# A Nanobody Interface with a Corynebacterium MoaD/ThiS Family Protein

The starting design was a nanobody (VHH) that lay across the strands, a helix and the C-terminal tail of its target, a MoaD/ThiS family protein from Corynebacterium. All structures and outcomes described here were computed by a predictive model, and none was measured.

Target sequence: MIQVRLYAAAMAAVGKESVQLEGNYATVADVIAELAQRFPGTTDSGLTLSQVAEQCSFLADGKRIDTSASVSGIETLDVLPPFAGG

Starting nanobody: QVQLVETGGGLVQPGGSLRLSCTASGFTSDYARDNWVRQAPGKGLEWLSSIVIRVGYITYADSVKGRFTISRDNAKNTLYLQMNSLQPDDTAVYFCAREGAGSSGRLRIYWGQGTQVTVSS

Structure prediction before any mutation:
Amino acid sequence: MIQVRLYAAAMAAVGKESVQLEGNYATVADVIAELAQRFPGTTDSGLTLSQVAEQCSFLADGKRIDTSASVSGIETLDVLPPFAGG
Amino acid sequence: QVQLVETGGGLVQPGGSLRLSCTASGFTSDYARDNWVRQAPGKGLEWLSSIVIRVGYITYADSVKGRFTISRDNAKNTLYLQMNSLQPDDTAVYFCAREGAGSSGRLRIYWGQGTQVTVSS
């Protein structure tokens, strides 16, 4: 089980600040794919979560990881787009 | 209802230091990222630094890395920017900004009024 915390444009695409995911996920990409399927919404500019995630940084239990890195056994994934400004 | 208030700006000599503060009130969620942003005379906004409130993950723009330090005092709901080795190019209005969810679940960026920093001999 992973708590996914969503910030900025990622939060806007999903419509939630936080999502609990059950199941086994190997990578960040697998988590993003599941969230994008579950939450098919878009930002105001029309971007899906999958598109937003292309520019995001990710933290696994507070440590930055690459999108190909394992998320097996983590408790929390933070999804951090670049600062959007005003 | 929600408010961000910057303080600590002023006039400082080149090579000097200042610490900016940004006090937050009225926010009910800490699923947010706090930022420092500046605007030099006649220029656009320049992002400087961020801190993810719950996690404490910090990033800096290359232009200020090594000279500026972002921090938070969670008990006081206060964001800080310690600025060292200031130069005339650092002259700007400095804003704090919080990225968080609005009432509709959409991204909302809350801004303070800004505080002036002037670096001049």

Residues are numbered sequentially along each chain, without an antibody numbering scheme. The binder's Asn35, Val37, Trp47, Glu99 and Trp111 surrounded Phe83 in the target's tail. CDR2 rested on the target's strands, CDR3 reached its helix at Met11, and CDR1 formed hydrogen bonds to its Gln3, Glu17 and Pro81. Each mutant was made from, and compared with, the best design up to that point, called the template.

## The loops over the strands, helix and tail

The first mutant was Tyr57→Leu/Ala101→Gly. Tyr57 in CDR2 had lain against target Leu59, Arg64 and Leu80, and Ala101 in CDR3 against target Met11 and Glu17. The mutant was inferior by the score and could not be placed reliably. Both edits shortened a contacting side chain, so lost packing at either site could have been responsible.

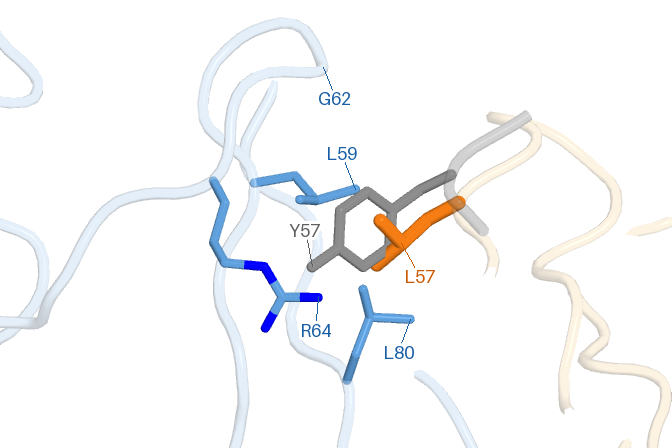
Tyr57→Leu near target Leu59, Arg64 and Leu80, with the old side chain gray, the new one orange and target residues blue. Each close-up shows one of several predicted models, with close polar atoms joined by dashes; the text goes by what most predictions agree on, which may be fewer bonds.

Arg33→Pro/Ile109→Thr changed a CDR1 residue that hydrogen-bonded to the backbone of target Pro81 and a CDR3 residue that touched target Gly85. The modelled interface deteriorated sharply, leaving no dependable pose. Proline cannot donate a hydrogen bond and threonine offers less nonpolar surface, so either may have loosened the hold on the tail.

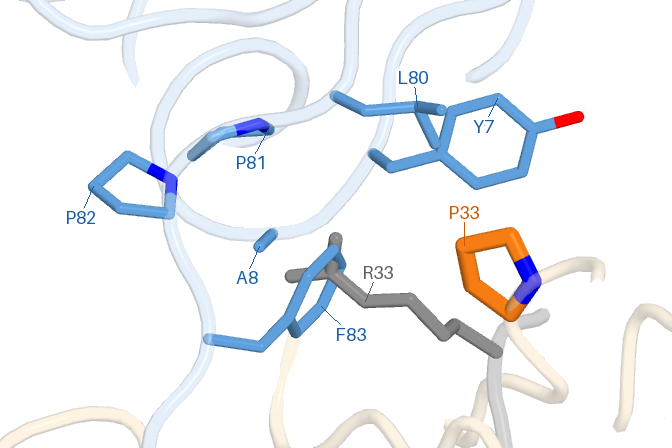
Arg33→Pro beside target Tyr7, Pro81, Pro82 and Phe83.

Tyr57→Gln altered only the ring that covered target Leu59, Arg64 and Leu80. This mutant underperformed in silico, and its position on the target was uncertain. A flexible, polar amide was probably a poor substitute for a broad aromatic face over two leucines.

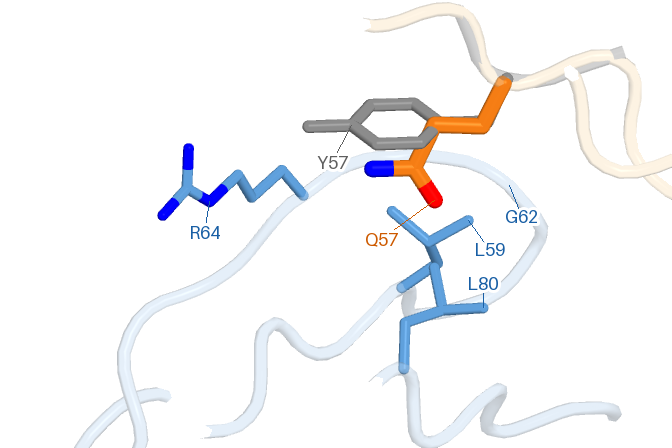
Tyr57→Gln laid onto the template's pose, with target Leu59, Arg64 and Leu80.

In Arg54→Gln/Gly105→Val, the original arginine had sat near the like charge of target Arg5, while the glycine had grazed target Met11, Ala12 and Gly15. The mutant was comparable by the score, and the template stayed. Gln54 packed against target Arg5, and Val105 found no consistent partner. Any benefit from removing the repulsion was apparently small or offset by the second edit.

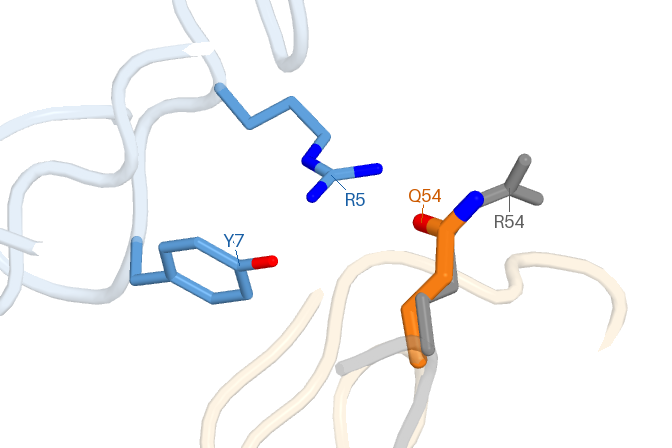
Arg54→Gln next to target Arg5 and Tyr7.

Val52→Pro/Ile109→Leu replaced a valine resting on target Tyr7 and Leu80, along with the isoleucine at target Gly85. By the model, the mutant was less likely to bind, and no clear binding mode emerged. Proline may have distorted the CDR2 backbone, although the leucine's effect could not be separated.

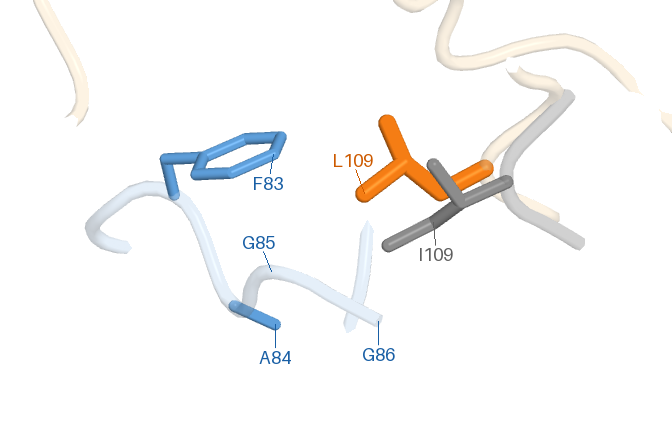
Ile109→Leu superimposed on the template's pose, beside target Phe83 through Gly86.

Ile109→Phe edited the contact with target Gly85 on its own. The modelled interface deteriorated, and the new contacts could not be assigned with confidence. The space beside the tail may have been unsuited to a larger, rigid ring, even a hydrophobic one.

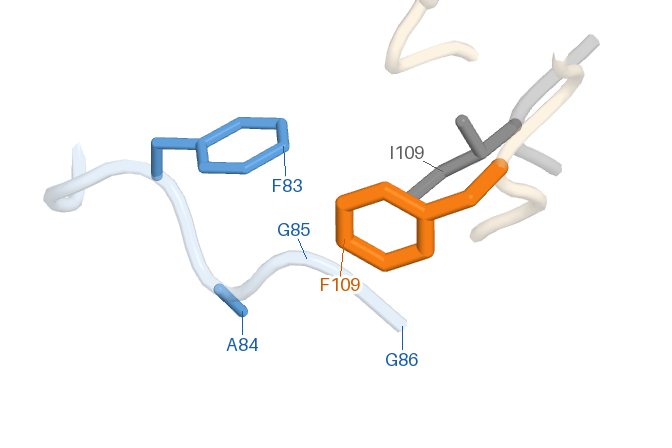
Ile109→Phe alongside target Phe83, Ala84, Gly85 and Gly86.

Leu107→Ile moved the branch point of a CDR3 side chain that touched target Ala8 and Met11. Performance in silico was essentially unchanged, and the edit was not kept. Ile107 retained both partners and added target Ala12, but binder Ala101 lost target Met11 and binder Ile109 lost target Gly85. The gains and losses plausibly cancelled.

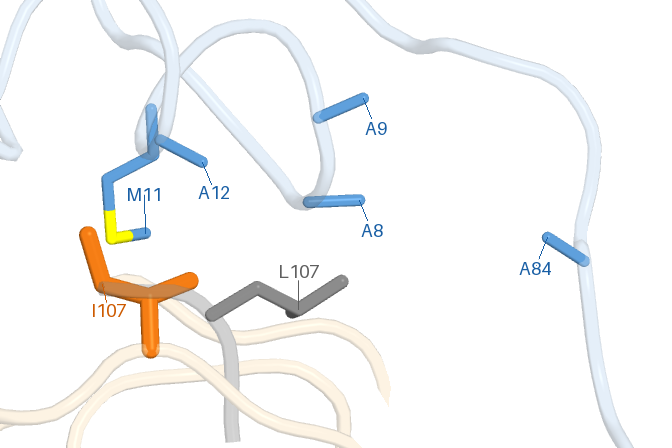
Leu107→Ile among target Ala8, Met11 and Ala12.

Tyr31→Phe/Arg108→Glu followed. Tyr31 in CDR1 had hydrogen-bonded to target Gln3 and lain against target Arg5, Glu17 and Ser18, whereas Arg108 in CDR3 had no stable contact. By the model, binding was about as likely as before, so the template stood. Phe31 touched target Arg5, Tyr7 and Glu17, Glu108 stayed unengaged, and binder Ile109 lost target Gly85. The tyrosine's hydrogen bond therefore seemed dispensable.

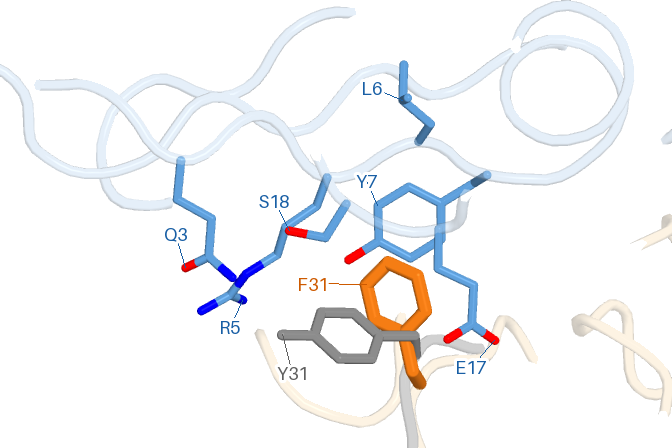
Tyr31→Phe with target Gln3, Arg5, Tyr7, Glu17 and Ser18.

## The pocket for target Phe83 and its flanks

Asn35→Arg changed one of the residues packed around target Phe83. The mutant was inferior by the score and lacked a trustworthy pose. A long, charged side chain probably crowded the phenyl ring and would have been costly to bury.

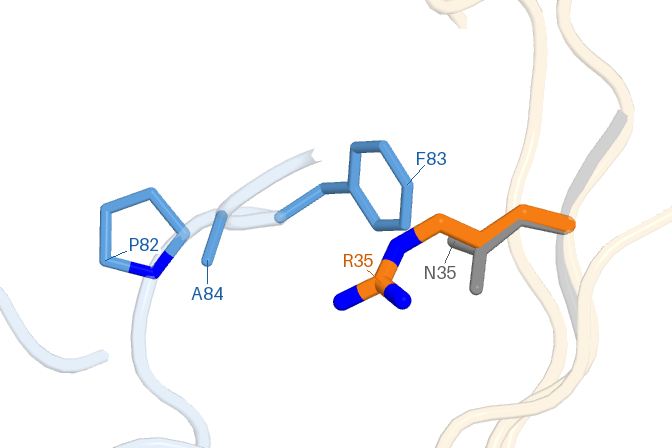
Asn35→Arg laid onto the template's pose, near target Pro82, Phe83 and Ala84.

Asn35→Gln/Tyr57→Phe lengthened the amide beside target Phe83 and removed the hydroxyl from the ring over target Leu59, Arg64 and Leu80. The pair underperformed in silico, with no settled placement. Both edits were conservative, suggesting that at least one of these sites required a close match in size or polarity.

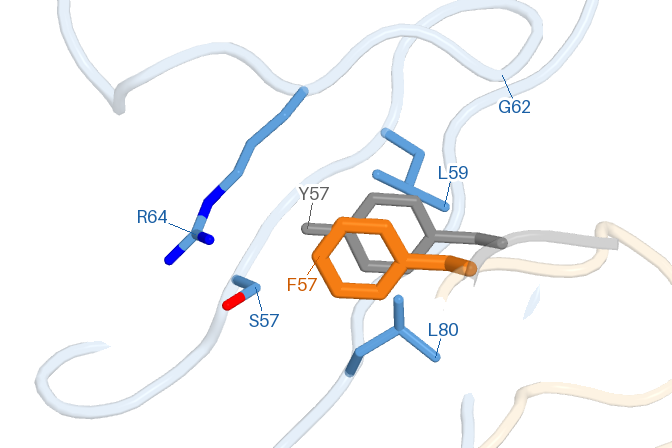
Tyr57→Phe near target Leu59, Gly62, Arg64 and Leu80.

Arg54→Lys/Ala101→Leu edited the positive charge near target Arg5 and the small side chain against target Met11 and Glu17. The modelled interface improved, and this mutant became the template. Lys54 packed against target Arg5, and Leu101 kept the alanine's partners. Binder Leu107 gained target Ala12, while binder Ile109 lost target Gly85. Leucine may have covered the nonpolar methionine more fully, but neither edit was tested alone.

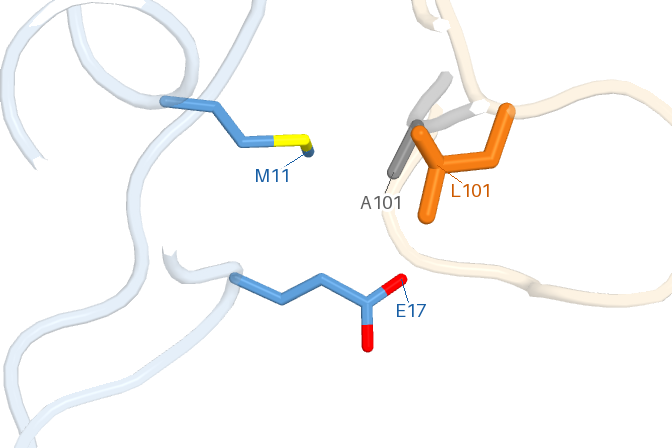
Ala101→Leu beside target Met11 and Glu17.

Val52→Glu placed a carboxylate where valine had met target Tyr7 and Leu80. By the model, this mutant was far less likely to bind than the new template, and its pose was unresolved. Burying a charge on this largely nonpolar patch was the likely penalty.

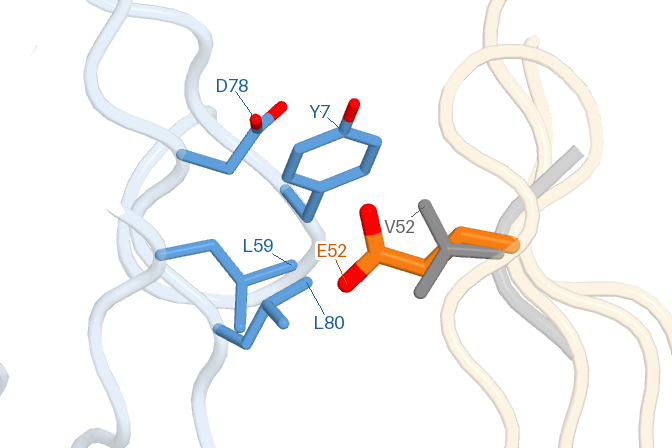
Val52→Glu overlaid on the template's pose, with target Tyr7, Leu59, Asp78 and Leu80.

Ala97→Gln enlarged a residue at the base of CDR3 that had only brushed target Phe83. The result was inferior by the score. Gln97 still scarcely reached the ring. Binder Arg33 gained contact with that ring, but binder Val37 lost it, and binder Tyr57 and Leu107 lost target Leu80 and Ala12, respectively. The added bulk appeared to shift the surrounding packing.

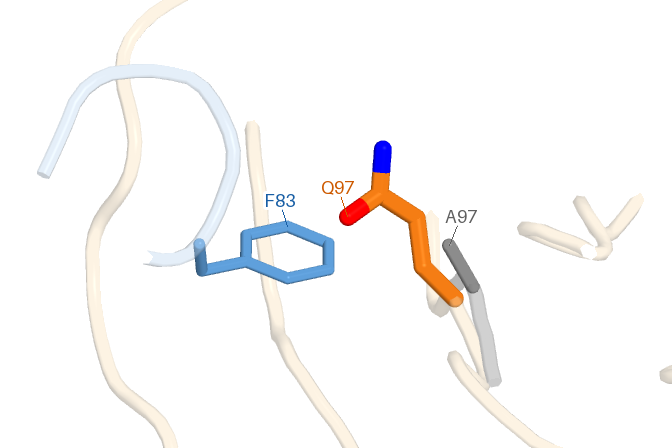
Ala97→Gln next to target Phe83.

Val55→Phe/Ala97→Tyr introduced two aromatic rings. Val55 in CDR2 had skimmed target Arg5, Leu59, Gly62 and Asp78, and Ala97 had lightly touched target Phe83. The mutant underperformed severely in silico and could not be positioned with confidence. One or both sites probably lacked room for a ring, since a light contact need not imply an empty cavity.

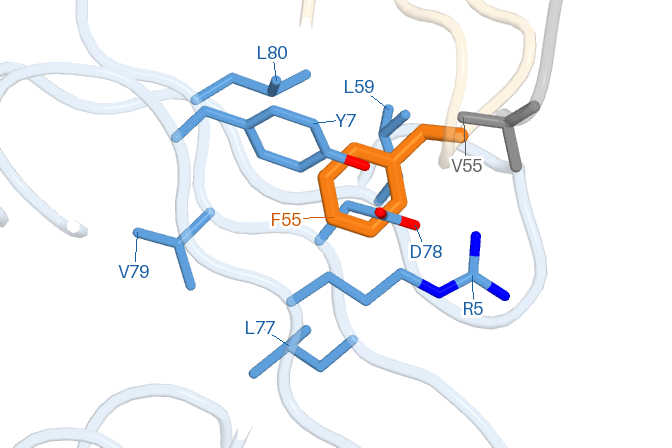
Val55→Phe laid onto the template's pose, near target Arg5, Tyr7, Leu59 and Asp78.

Arg33→Gln/Glu99→Tyr replaced the hydrogen-bond donor to target Pro81 and a CDR3 residue lying against target Phe83. The modelled interface deteriorated. Tyr99 packed against target Ala8 and Phe83, but Gln33 only grazed the tail. Several neighbouring contacts shifted, with binder Lys54 moving from target Arg5 to Tyr7 and binder Tyr57 losing target Leu80. The missing backbone hydrogen bond was a plausible cause, though the tyrosine may have contributed.

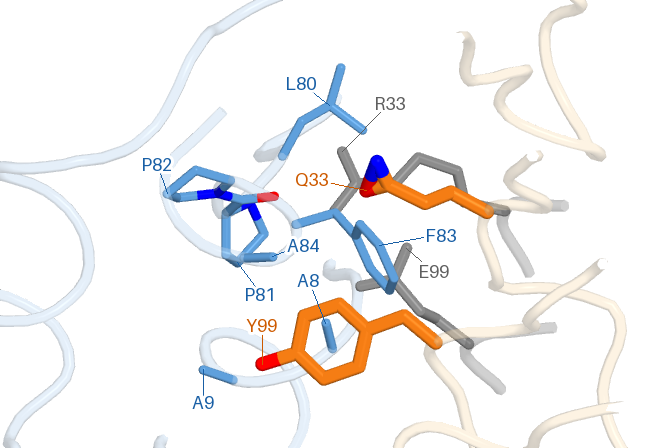
Glu99→Tyr and Arg33→Gln with target Ala8, Pro81, Phe83 and Ala84.

## The rim and the backbone of the tail

Tyr31→Pro removed the ring that, in this template, lay against target Arg5, Glu17 and Ser18. The mutant was superior by the score and became the template. Pro31 itself made no lasting contact. Instead, binder Arg33, Ala97 and Glu99 gained packing with target Tyr7, Phe83 and Ala8, respectively, while binder Leu107 left target Met11 and Ala12. The benefit was presumably indirect, with a less bulky or stiffer CDR1 letting the binder settle around the tail.

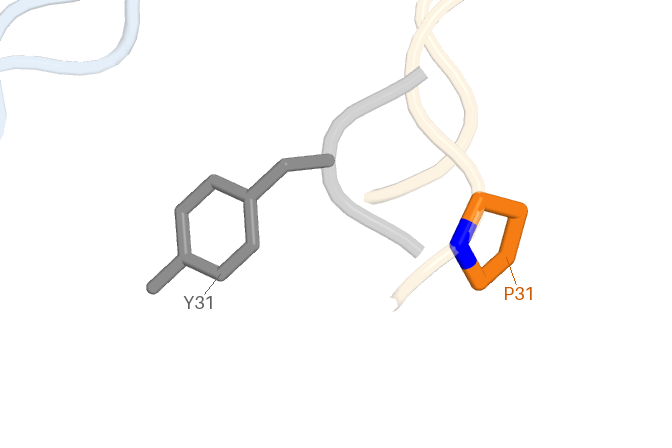
Tyr31→Pro with the old binder laid onto the new pose and no target residue near enough to draw.

Tyr57→Ile/Ile109→Val changed the ring over target Leu59, Arg64 and Leu80 and an isoleucine that now touched target Phe83. By the model, binding became far less likely, and no reliable arrangement was found. This agreed with a preference for tyrosine at binder position 57, although trimming Ile109 may have added to the loss.

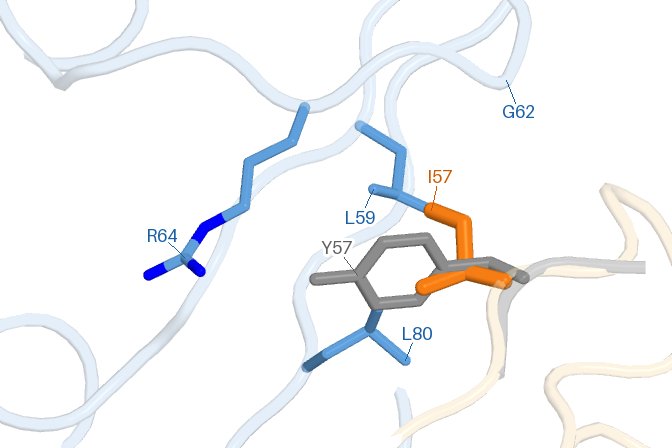
Tyr57→Ile superimposed on the template's pose, with target Leu59, Arg64 and Leu80.

Gly56→Asp added a side chain at a CDR2 position with no regular target contact. The mutant was far inferior by the score. Asp56 also had no steady partner, and binder Glu99 lost a hydrogen bond to the backbone of target Ala84. Local contacts did not explain so large an effect; the loop may have needed a conformation that glycine adopts more easily.

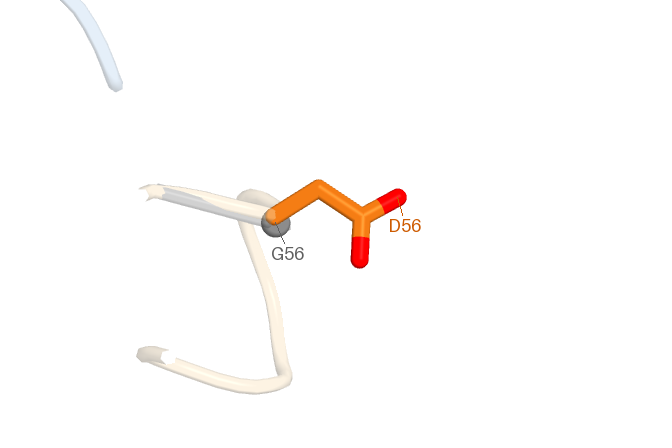
Gly56→Asp, with no target residue close enough to be shown.

In Arg33→Leu/Leu107→Thr, the arginine had rested on target Tyr7 and hydrogen-bonded to the backbone of target Pro81 and Pro82, while Leu107 had touched target Ala8 and Ala84. The modelled interface deteriorated greatly, and the pose became uncertain. A leucine side chain cannot supply those hydrogen bonds, and threonine probably suited the two alanines less well, so both edits may have mattered.

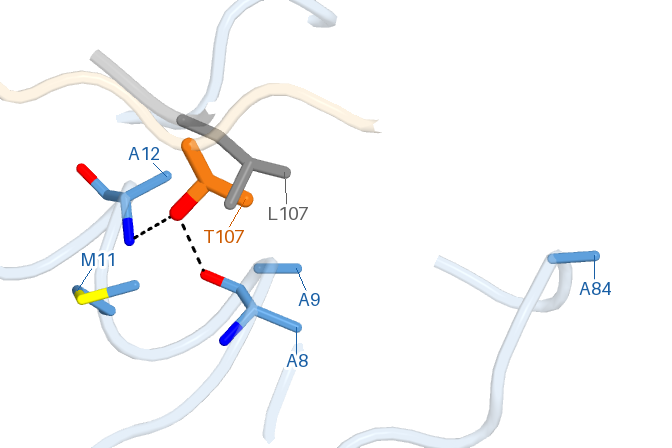
Leu107→Thr among target Ala8, Met11, Ala12 and Ala84.

## The whole interface

The best design carried Tyr31→Pro/Arg54→Lys/Ala101→Leu. It was far superior to the starting design by the score, although its interface was predicted with only moderate confidence.

Final nanobody: QVQLVETGGGLVQPGGSLRLSCTASGFTSDPARDNWVRQAPGKGLEWLSSIVIKVGYITYADSVKGRFTISRDNAKNTLYLQMNSLQPDDTAVYFCAREGLGSSGRLRIYWGQGTQVTVSS

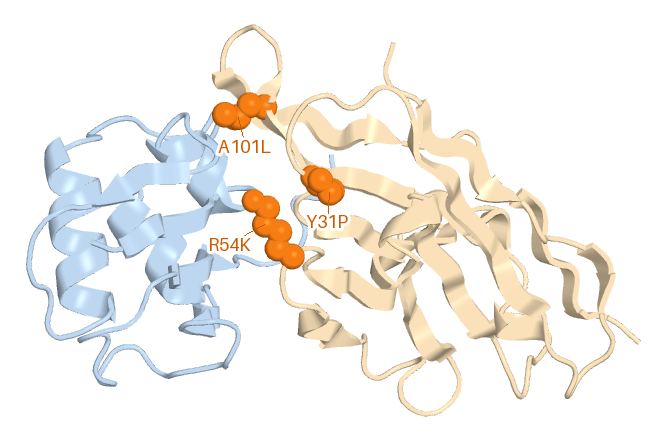
The final complex, with the target pale blue, the binder pale orange and the side chains that differ from the start as orange spheres.

The predictions favored a binder that enclosed target Phe83 and hydrogen-bonded to the backbone on either side of it. Binder Asn35, Val37, Trp47, Ala97, Glu99, Ile109 and Trp111 lined the pocket, with compact side chains preferred at 35 and 97. Binder Arg33 bonded to target Pro81 and Pro82, and binder Glu99 to target Ala84.

On the target's strands, the predictions favored the binder's nonpolar Val52 and aromatic Tyr57, with Gly56 preserved. In CDR3, aliphatic side chains suited positions 101, against target Met11, and 107, against target Ala8. Binder Leu101 and Lys54 were supported only as a pair, and a salt bridge from binder Arg106 to target Asp44 went untested. At binder position 31, proline was preferred to tyrosine despite making no steady contact.

By the model, the changes to avoid were added bulk around target Phe83, a negative charge against target Tyr7 and Leu80, and replacement of binder Gly56, Tyr57 or probably Arg33, which was only ever edited alongside another residue.